# Substitutions in a minibinder against ribonuclease H

The binder covered an exposed stretch of β-sheet, and the helices beside it, on a ribonuclease H from the Bacteroidota/Chlorobiota group. This surface mixed aromatic and aliphatic side chains with lysines and acidic residues. Every structure and every effect on binding described here was computed, not measured.

Target: MTSEIIIKAYTDGSCHTKHKVGAWAAIIFTADEEIVLKSAELNTTNQRMELSAVLNVLDYLKTNKLNDSKIVIYTDSQYVVGIEGRMYKFKTQDYRTKNGEAIRNEDLVRKLVYFIENMNIYFVKVKAHQKETDTKNYNRFVDKLCRKLVREYVSENCKE

Starting binder, 63 residues: MSEVERILRRARSAEEAVRLLEERGYKDVEIAYNENGTAIALDKDGKVLGEARPSEELLRSLR

This is the structural model for those sequences.
């Protein structure tokens, strides 16, 4: 057993179905810091926001030279987790469906596959009914932040 | 091979891995995995307790 410094990131994404306003949020714990990343945007989907949360964490870590550590990603997205299991298929089929069309979210999926192949990434899938823990608290934090960002964006930009 | 590694190699699910580790006195354990098929067990402080290539069943349960 070794005492390794790992980086944990809790991620979430949300999208308002009526207005198609989405947000993503993440909190990153390094050895020395907590970093909150967040954004909102129009004309998006829940799946794109879930991917964006993870991608922005990984981009932040690479840009800040933290990409050699073990990185543990918390997400409640089966879609994001399922991309890792399908990487070989995506690559061999050049990110195309059997009908020759690009897979859904090809742009973001390509980026995630690149990061997974070039960084030391581990996934922990969040379960909704976990006991009170730090993980449950931070998952709740990013969920609340996402929902707040969506509400604020809709309030400011989508009034009727 | 550590007991954590043995458990990761034989457990059939993340839930079973956690249960077996709890039986051995480990608390608040999480199981994570990467694209190379390696699993790690983490304690509540994020410390790596052990690392192994999991059983095929465990890997399927994580994905």
């Amino acid at each position: 057993m070794t005492s390794e410094i790992i980086i944990k990131a809790y991620t979430d994404g949300s999208c308002h179905t009526k207005h198609k306003v989405g947000a993503w949020a993440a909190i990153i714990f390094t050895a020395d810091e907590e970093i909150v990343l967040k954004s909102a945007e129009l004309n998006t989907t829940n799946q794109r926001m879930e991917l964006s949360a993870v991608l922005n964490v990984l981009d932040y870590l690479k840009t800040n030279k933290l990409n050699d550590s073990k990185i543990v990603i918390y997400t409640d997205s089966q879609y994001v987790v399922g991309i890792e299991g399908r990487m070989y298929k995506f690559k061999t089929q050049d990110y195309r469906t059997k009908n020759g069309e690009a897979i859904r979210n090809e742009d973001l999926v390509r980026k995630l596959v690149y990061f997974i192949e070039n960084m030391n990434i581990y996934f922990v899938k969040v379960k909704a009914h976990q006991k009170e823990t730090d993980t449950k608290n931070y998952n709740r934090f990013v969920d609340k932040l996402c929902r707040k960002l969506v509400r604020e964006y809709v309030s400011e930009n989508c009034k009727e | 091979m550590s007991e954590v590694e043995r458990i990761l190699r034989r457990a059939r699910s993340a839930e079973e891995a956690v249960r077996l580790l709890e039986e051995r006195g480990y608390k608040d354990v999480e199981i994570a995995y990467n694209e190379n098929g390696t699993a790690i067990a983490l304690d509540k402080d994020g410390k790596v307790l052990g690392e192994a290539r999991p059983s095929e069943e465990l890997l399927r349960s994580l994905r």

In the starting model, the binder's first strand paired with the target's sheet through backbone hydrogen bonding between binder Tyr33 and target Phe123. Each variant was built from, and compared with, the best design so far, called the incumbent. All substitutions were in the binder.

## Glu30→Tyr

The Glu30→Tyr variant was predicted to bind far less tightly than the starting design. Glu30, on the first strand, had hydrogen-bonded to the target's Tyr74 and Thr135. The variant could not be placed reliably, so any explanation is tentative, but a bulky ring may have been a poor stand-in for a carboxylate.

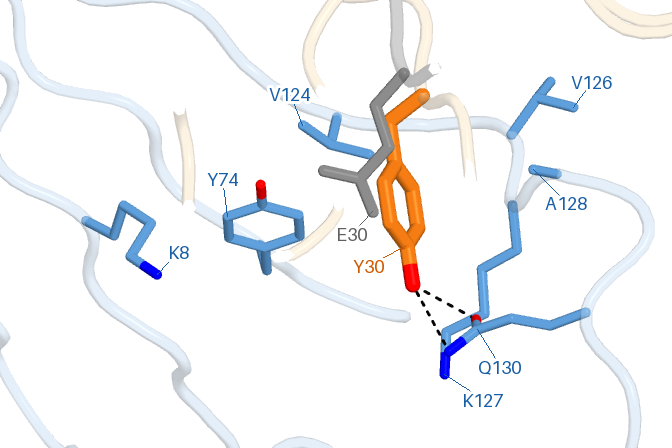
Glu30→Tyr near target Tyr74, Val124 and Lys127, with the old side chain gray, the new one orange and target residues blue. Only one of the repeated predictions is pictured each time, with dashes for its possible hydrogen bonds; the text goes by what most predictions agree on, which may be fewer bonds.

## Ala32→Leu/Lys44→Glu

Versus the incumbent, Ala32→Leu/Lys44→Glu was modelled as a much weaker binder, with no dependable placement. Ala32, on the first strand, had rested against target Val124, while Lys44, in a loop, had grazed target Lys8. Crowding, charge reversal or both could have been responsible.

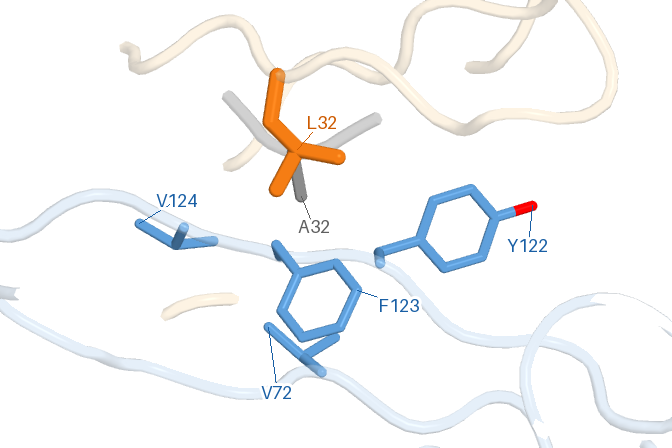
Ala32→Leu beside target Val72, Tyr122 and Val124.

## Leu49→Ile/Glu51→Leu

The third-strand pair Leu49→Ile/Glu51→Leu was expected to bind less tightly than the incumbent. Leu49 had made no lasting target contact, but Glu51 had formed a salt bridge with target Lys70, which leucine cannot do. That loss was a plausible cause, although the substitutions came together and the variant's position was uncertain.

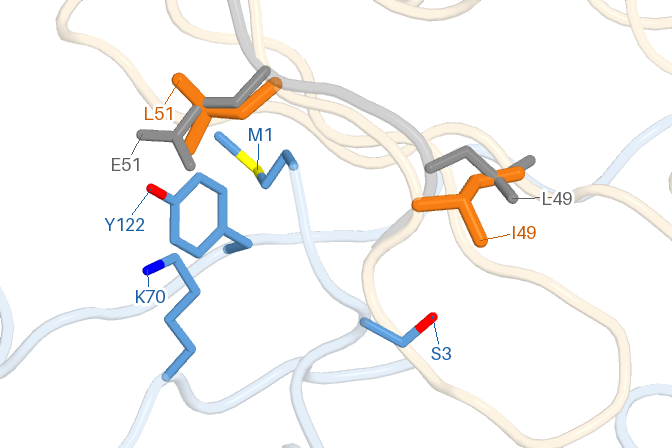
Leu49→Ile/Glu51→Leu with target Lys70 and Tyr122.

## Glu35→Trp

Under Glu35→Trp, predicted affinity went up. In the loop after the first strand, glutamate had touched the target's Glu84 and Ile116. Tryptophan kept those contacts and the backbone hydrogen bond to Glu84, reached target Met87 and Glu117, and hydrogen-bonded to the Ile116 backbone. Elsewhere, binder Ala14 and Val18 met target Val126, while a few other contacts lapsed.

Replacing an acid near target acids with a largely nonpolar group probably suited this patch. The variant became the incumbent.

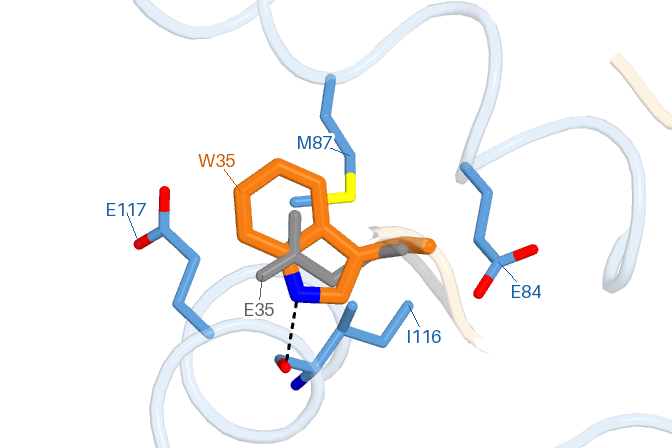
Glu35→Trp among target Glu84, Met87, Ile116 and Glu117.

## Asp28→Pro/Ile40→Leu

As far as predicted binding went, Asp28→Pro/Ile40→Leu was beneficial. On the second strand, leucine retained isoleucine's contact with target Tyr122 and added target Lys70. Pro28, like the aspartate before it, only brushed target Ala128, and binder Asn34 lost hydrogen bonds. Better packing or a stiffer loop at the proline might have helped, but neither was tested alone. Both substitutions were carried forward.

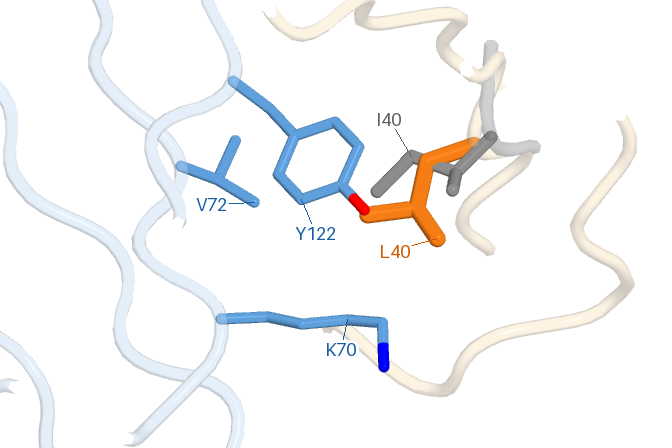
Ile40→Leu beside target Lys70, Val72 and Tyr122.

## Trp35→Ile

The Trp35→Ile variant was computed to bind about as tightly as the incumbent. Isoleucine held on to the target's Glu84 and Ile116 but gave up Met87, Glu117 and the hydrogen bond to the Ile116 backbone. Binder Glu51 gained a hydrogen bond to target Tyr122. Nonpolar character thus seemed to matter more here than the indole's reach. Trp35 stayed.

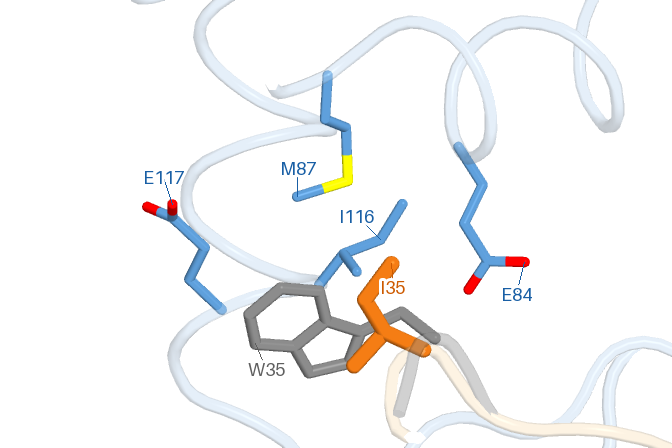
Trp35→Ile with target Glu84, Met87, Ile116 and Glu117.

## Glu15→Thr

Against the incumbent, Glu15→Thr was predicted to be the weaker binder. Glu15, on the second helix, had leaned on target Val126, which the shorter threonine scarcely reached. Threonine's lower preference for helices may also have counted.

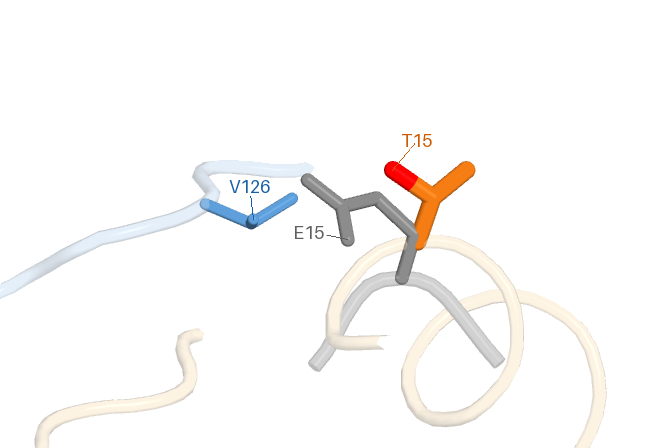
Glu15→Thr near target Val126.

## Lys44→Glu

On its own, Lys44→Glu was expected to bind far less tightly than the incumbent. The lysine had only skimmed target Lys8, and glutamate found no regular partner, so local contacts did not explain the drop. Farther away, binder Ile31 lost its backbone pairing with target Lys125, and binder Ala32 and Thr38 parted from target Val124 and Tyr122, respectively. The charge reversal may have disturbed the binder's seating indirectly.

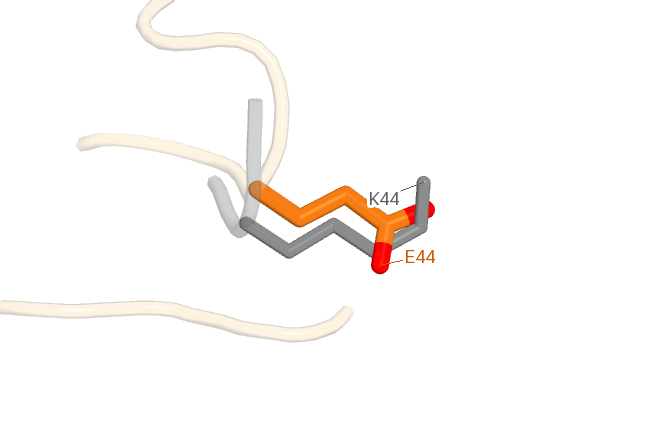
Lys44→Glu, with no target residue close enough to be drawn.

## Tyr33→Arg/Trp35→Arg

With Tyr33→Arg/Trp35→Arg, modelled affinity fell sharply. Arg33 kept its backbone pairing with target Phe123 and formed a salt bridge with target Glu84, but lost tyrosine's contact with target Lys125. Arg35 no longer reached target Met87 or bonded to the Ile116 backbone. Binder Ile31 and Ala32 also lost their hold on the target strand. Charge complementarity apparently did not repay the lost packing, though neither arginine could be blamed individually.

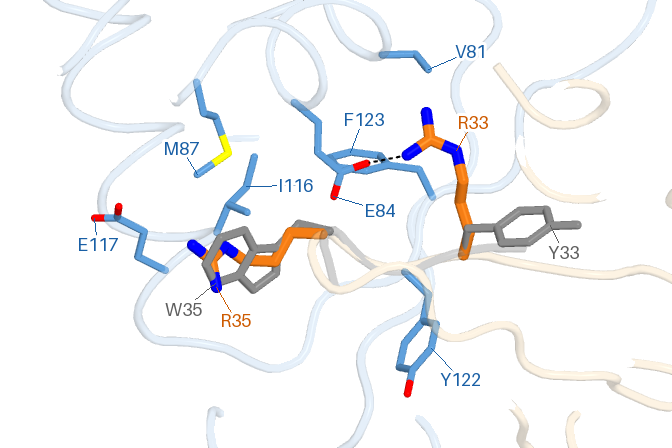
Tyr33→Arg/Trp35→Arg near target Glu84, Met87, Ile116 and Phe123.

## Val18→Trp

For predicted binding, Val18→Trp was detrimental. Valine, on the second helix, had sat against target Val126, whereas tryptophan made no sustained target contact. The pairing of binder Ile31 with target Lys125 disappeared too, as did the contact between binder Ala32 and target Val124. The large ring probably could not reproduce valine's fit.

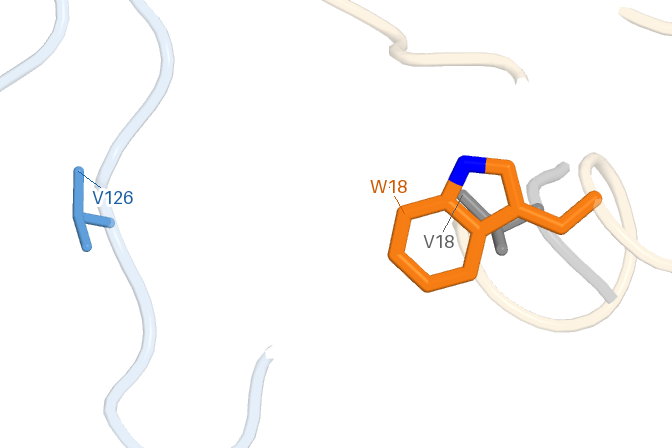
Val18→Trp near target Val126.

## Glu30→Val

The Glu30→Val variant was computed to bind less tightly than the incumbent. By then, glutamate lay against the target's Tyr74, Lys127 and Ala128, hydrogen-bonding to Tyr74 and the Ala128 backbone. Valine touched only target Val124, presumably too small a return for those polar interactions.

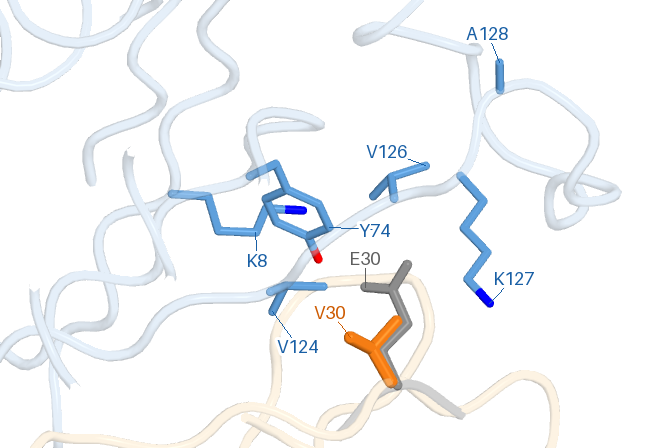
Glu30→Val with target Tyr74, Val124, Lys127 and Ala128.

## Val18→Thr

Compared with the incumbent, Val18→Thr was predicted to be the poorer binder. Threonine closely resembles valine in shape, yet it lost target Val126, and the same strand contacts vanished as with tryptophan. Taken together, the two variants suggested that this position needed both modest size and a nonpolar surface.

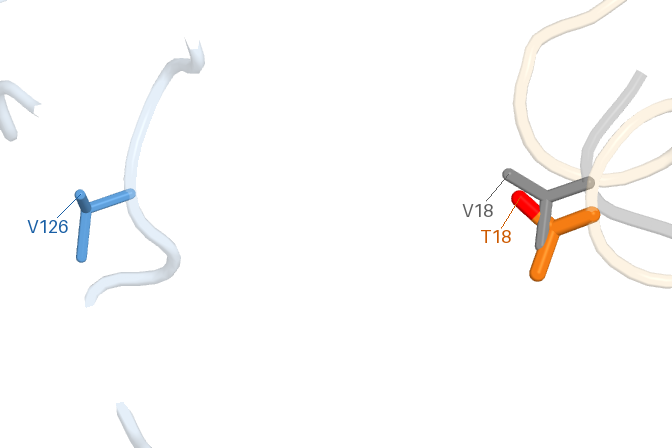
Val18→Thr near target Val126.

## Val18→Ala/Glu30→Ile

Val18→Ala/Glu30→Ile was expected to bind more weakly than the incumbent. Alanine made only glancing contact with target Val126 and Ala128. Isoleucine lay against target Tyr74 and Val124 but could not supply glutamate's hydrogen bonds. New ones from binder Val29 and Asn34 evidently did not compensate, and either substitution could have contributed.

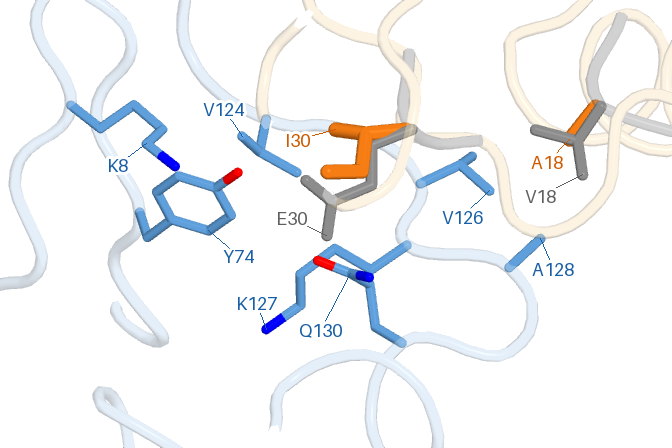
Val18→Ala/Glu30→Ile with target Tyr74, Val124, Val126 and Ala128.

## Glu30→Arg/Thr38→Phe

Under Glu30→Arg/Thr38→Phe, predicted affinity dropped steeply, and no trustworthy arrangement emerged. Arginine replaced a hydrogen-bonding acid near target Lys127 with a positive charge. Phenylalanine added bulk on the second strand, where threonine had met target Tyr122. Repulsion and crowding were both possible, but could not be separated.

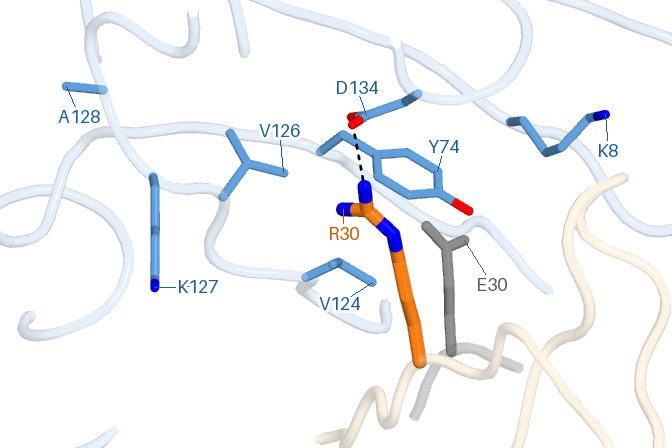
Glu30→Arg near target Lys8, Tyr74, Lys127 and Asp134.

## Tyr33→Phe/Thr38→Ser

In terms of modelled binding, Tyr33→Phe/Thr38→Ser was favorable. Phenylalanine preserved the backbone pairing with target Phe123 and the contact with target Lys125. Serine largely withdrew from target Tyr122, while binder Glu51 gained both packing and a hydrogen bond with that tyrosine. The smaller residue may have made room, although removing the hydroxyl at position 33 could also have helped. This variant became the incumbent.

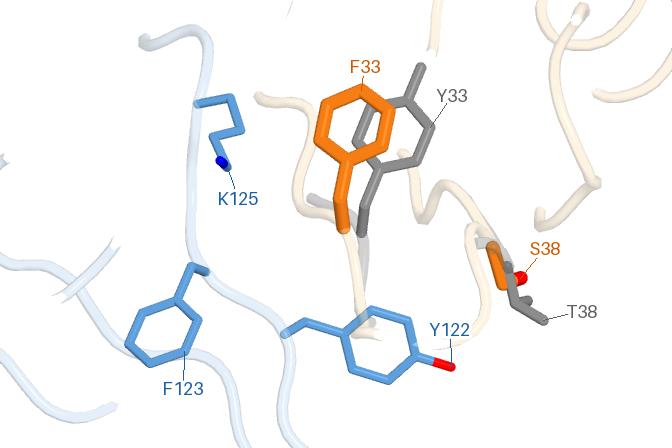
Tyr33→Phe/Thr38→Ser beside target Tyr122, Phe123 and Lys125.

## Glu30→Met/Arg63→Gln

The Glu30→Met/Arg63→Gln variant was predicted to bind less tightly than the incumbent. Methionine spread across the target's Tyr74, Val124, Lys127, Gln130 and Thr135, but lacked glutamate's hydrogen bonds to Tyr74 and Thr135. At the binder's C-terminus, neither arginine nor glutamine engaged the target consistently. Earlier results pointed to the missing carboxylate, without ruling out an effect of Gln63.

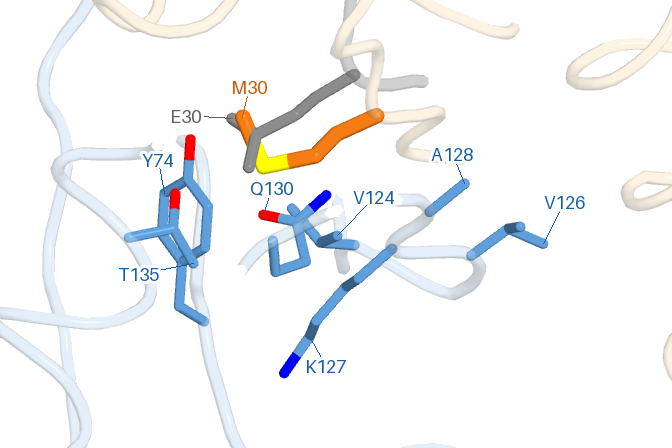
Glu30→Met among target Tyr74, Val124, Lys127, Gln130 and Thr135.

## Phe33→Leu

Versus the incumbent, Phe33→Leu was computed to be the stronger binder. Leucine made the same backbone pairing with target Phe123 and the same contact with target Lys125, so its own contacts did not explain the gain. Binder Ile31 newly touched target Val126, hinting that the strand had settled more closely. The substitution was kept.

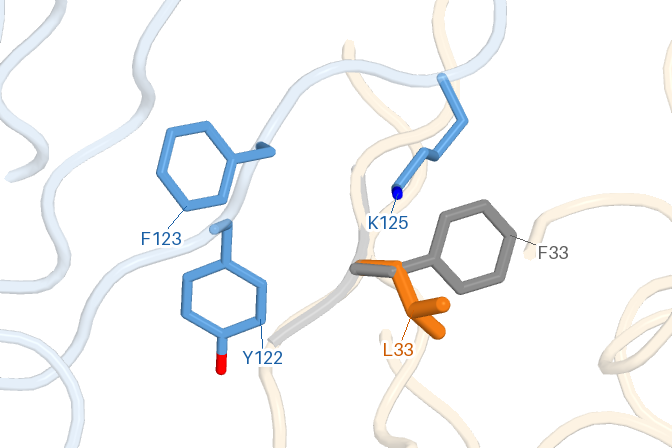
Phe33→Leu beside target Tyr122, Phe123 and Lys125.

## The final design and what the target wants

The best design carried Asp28→Pro/Tyr33→Leu/Glu35→Trp/Thr38→Ser/Ile40→Leu. It was predicted to bind far better than the starting design, with a confidently modelled interface.

Final binder: MSEVERILRRARSAEEAVRLLEERGYKPVEIALNWNGSALALDKDGKVLGEARPSEELLRSLR

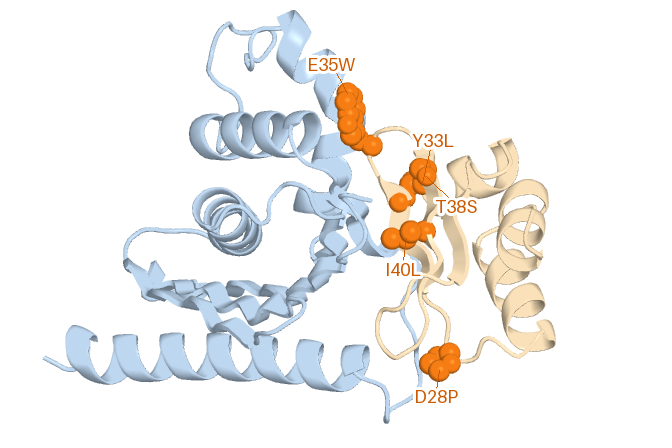
The whole final complex, with the target pale blue, the binder pale orange and side chains that differ from the start as orange spheres.

The predictions favored a binder strand paired along the target's sheet, with binder Ile31 and Leu33 bonding to the backbone of target Phe123, Lys125 and Val126. At one end, they favored glutamate at binder position 30, hydrogen-bonded to target Tyr74, Thr135 and the Ala128 backbone. At the other, they favored a nonpolar residue, tryptophan or isoleucine, at position 35 against target Glu84 and Ile116. Leucine did best of the residues tried at position 33.

Around target Tyr122, the preferred binder combination was Ala32, Ser38, Leu40 and Glu51, the last also forming a salt bridge with target Lys70, though these residues were not tested singly. Facing target Val126, the predictions favored keeping binder Glu15 and the compact, nonpolar Val18.

The changes to avoid, by these predictions, were removing the binder's acid at position 30, placing bulk or polarity at 18, reversing the charge at 44, and putting arginines at both 33 and 35. Touching more of the target or adding a salt bridge did not by itself ensure tighter predicted binding.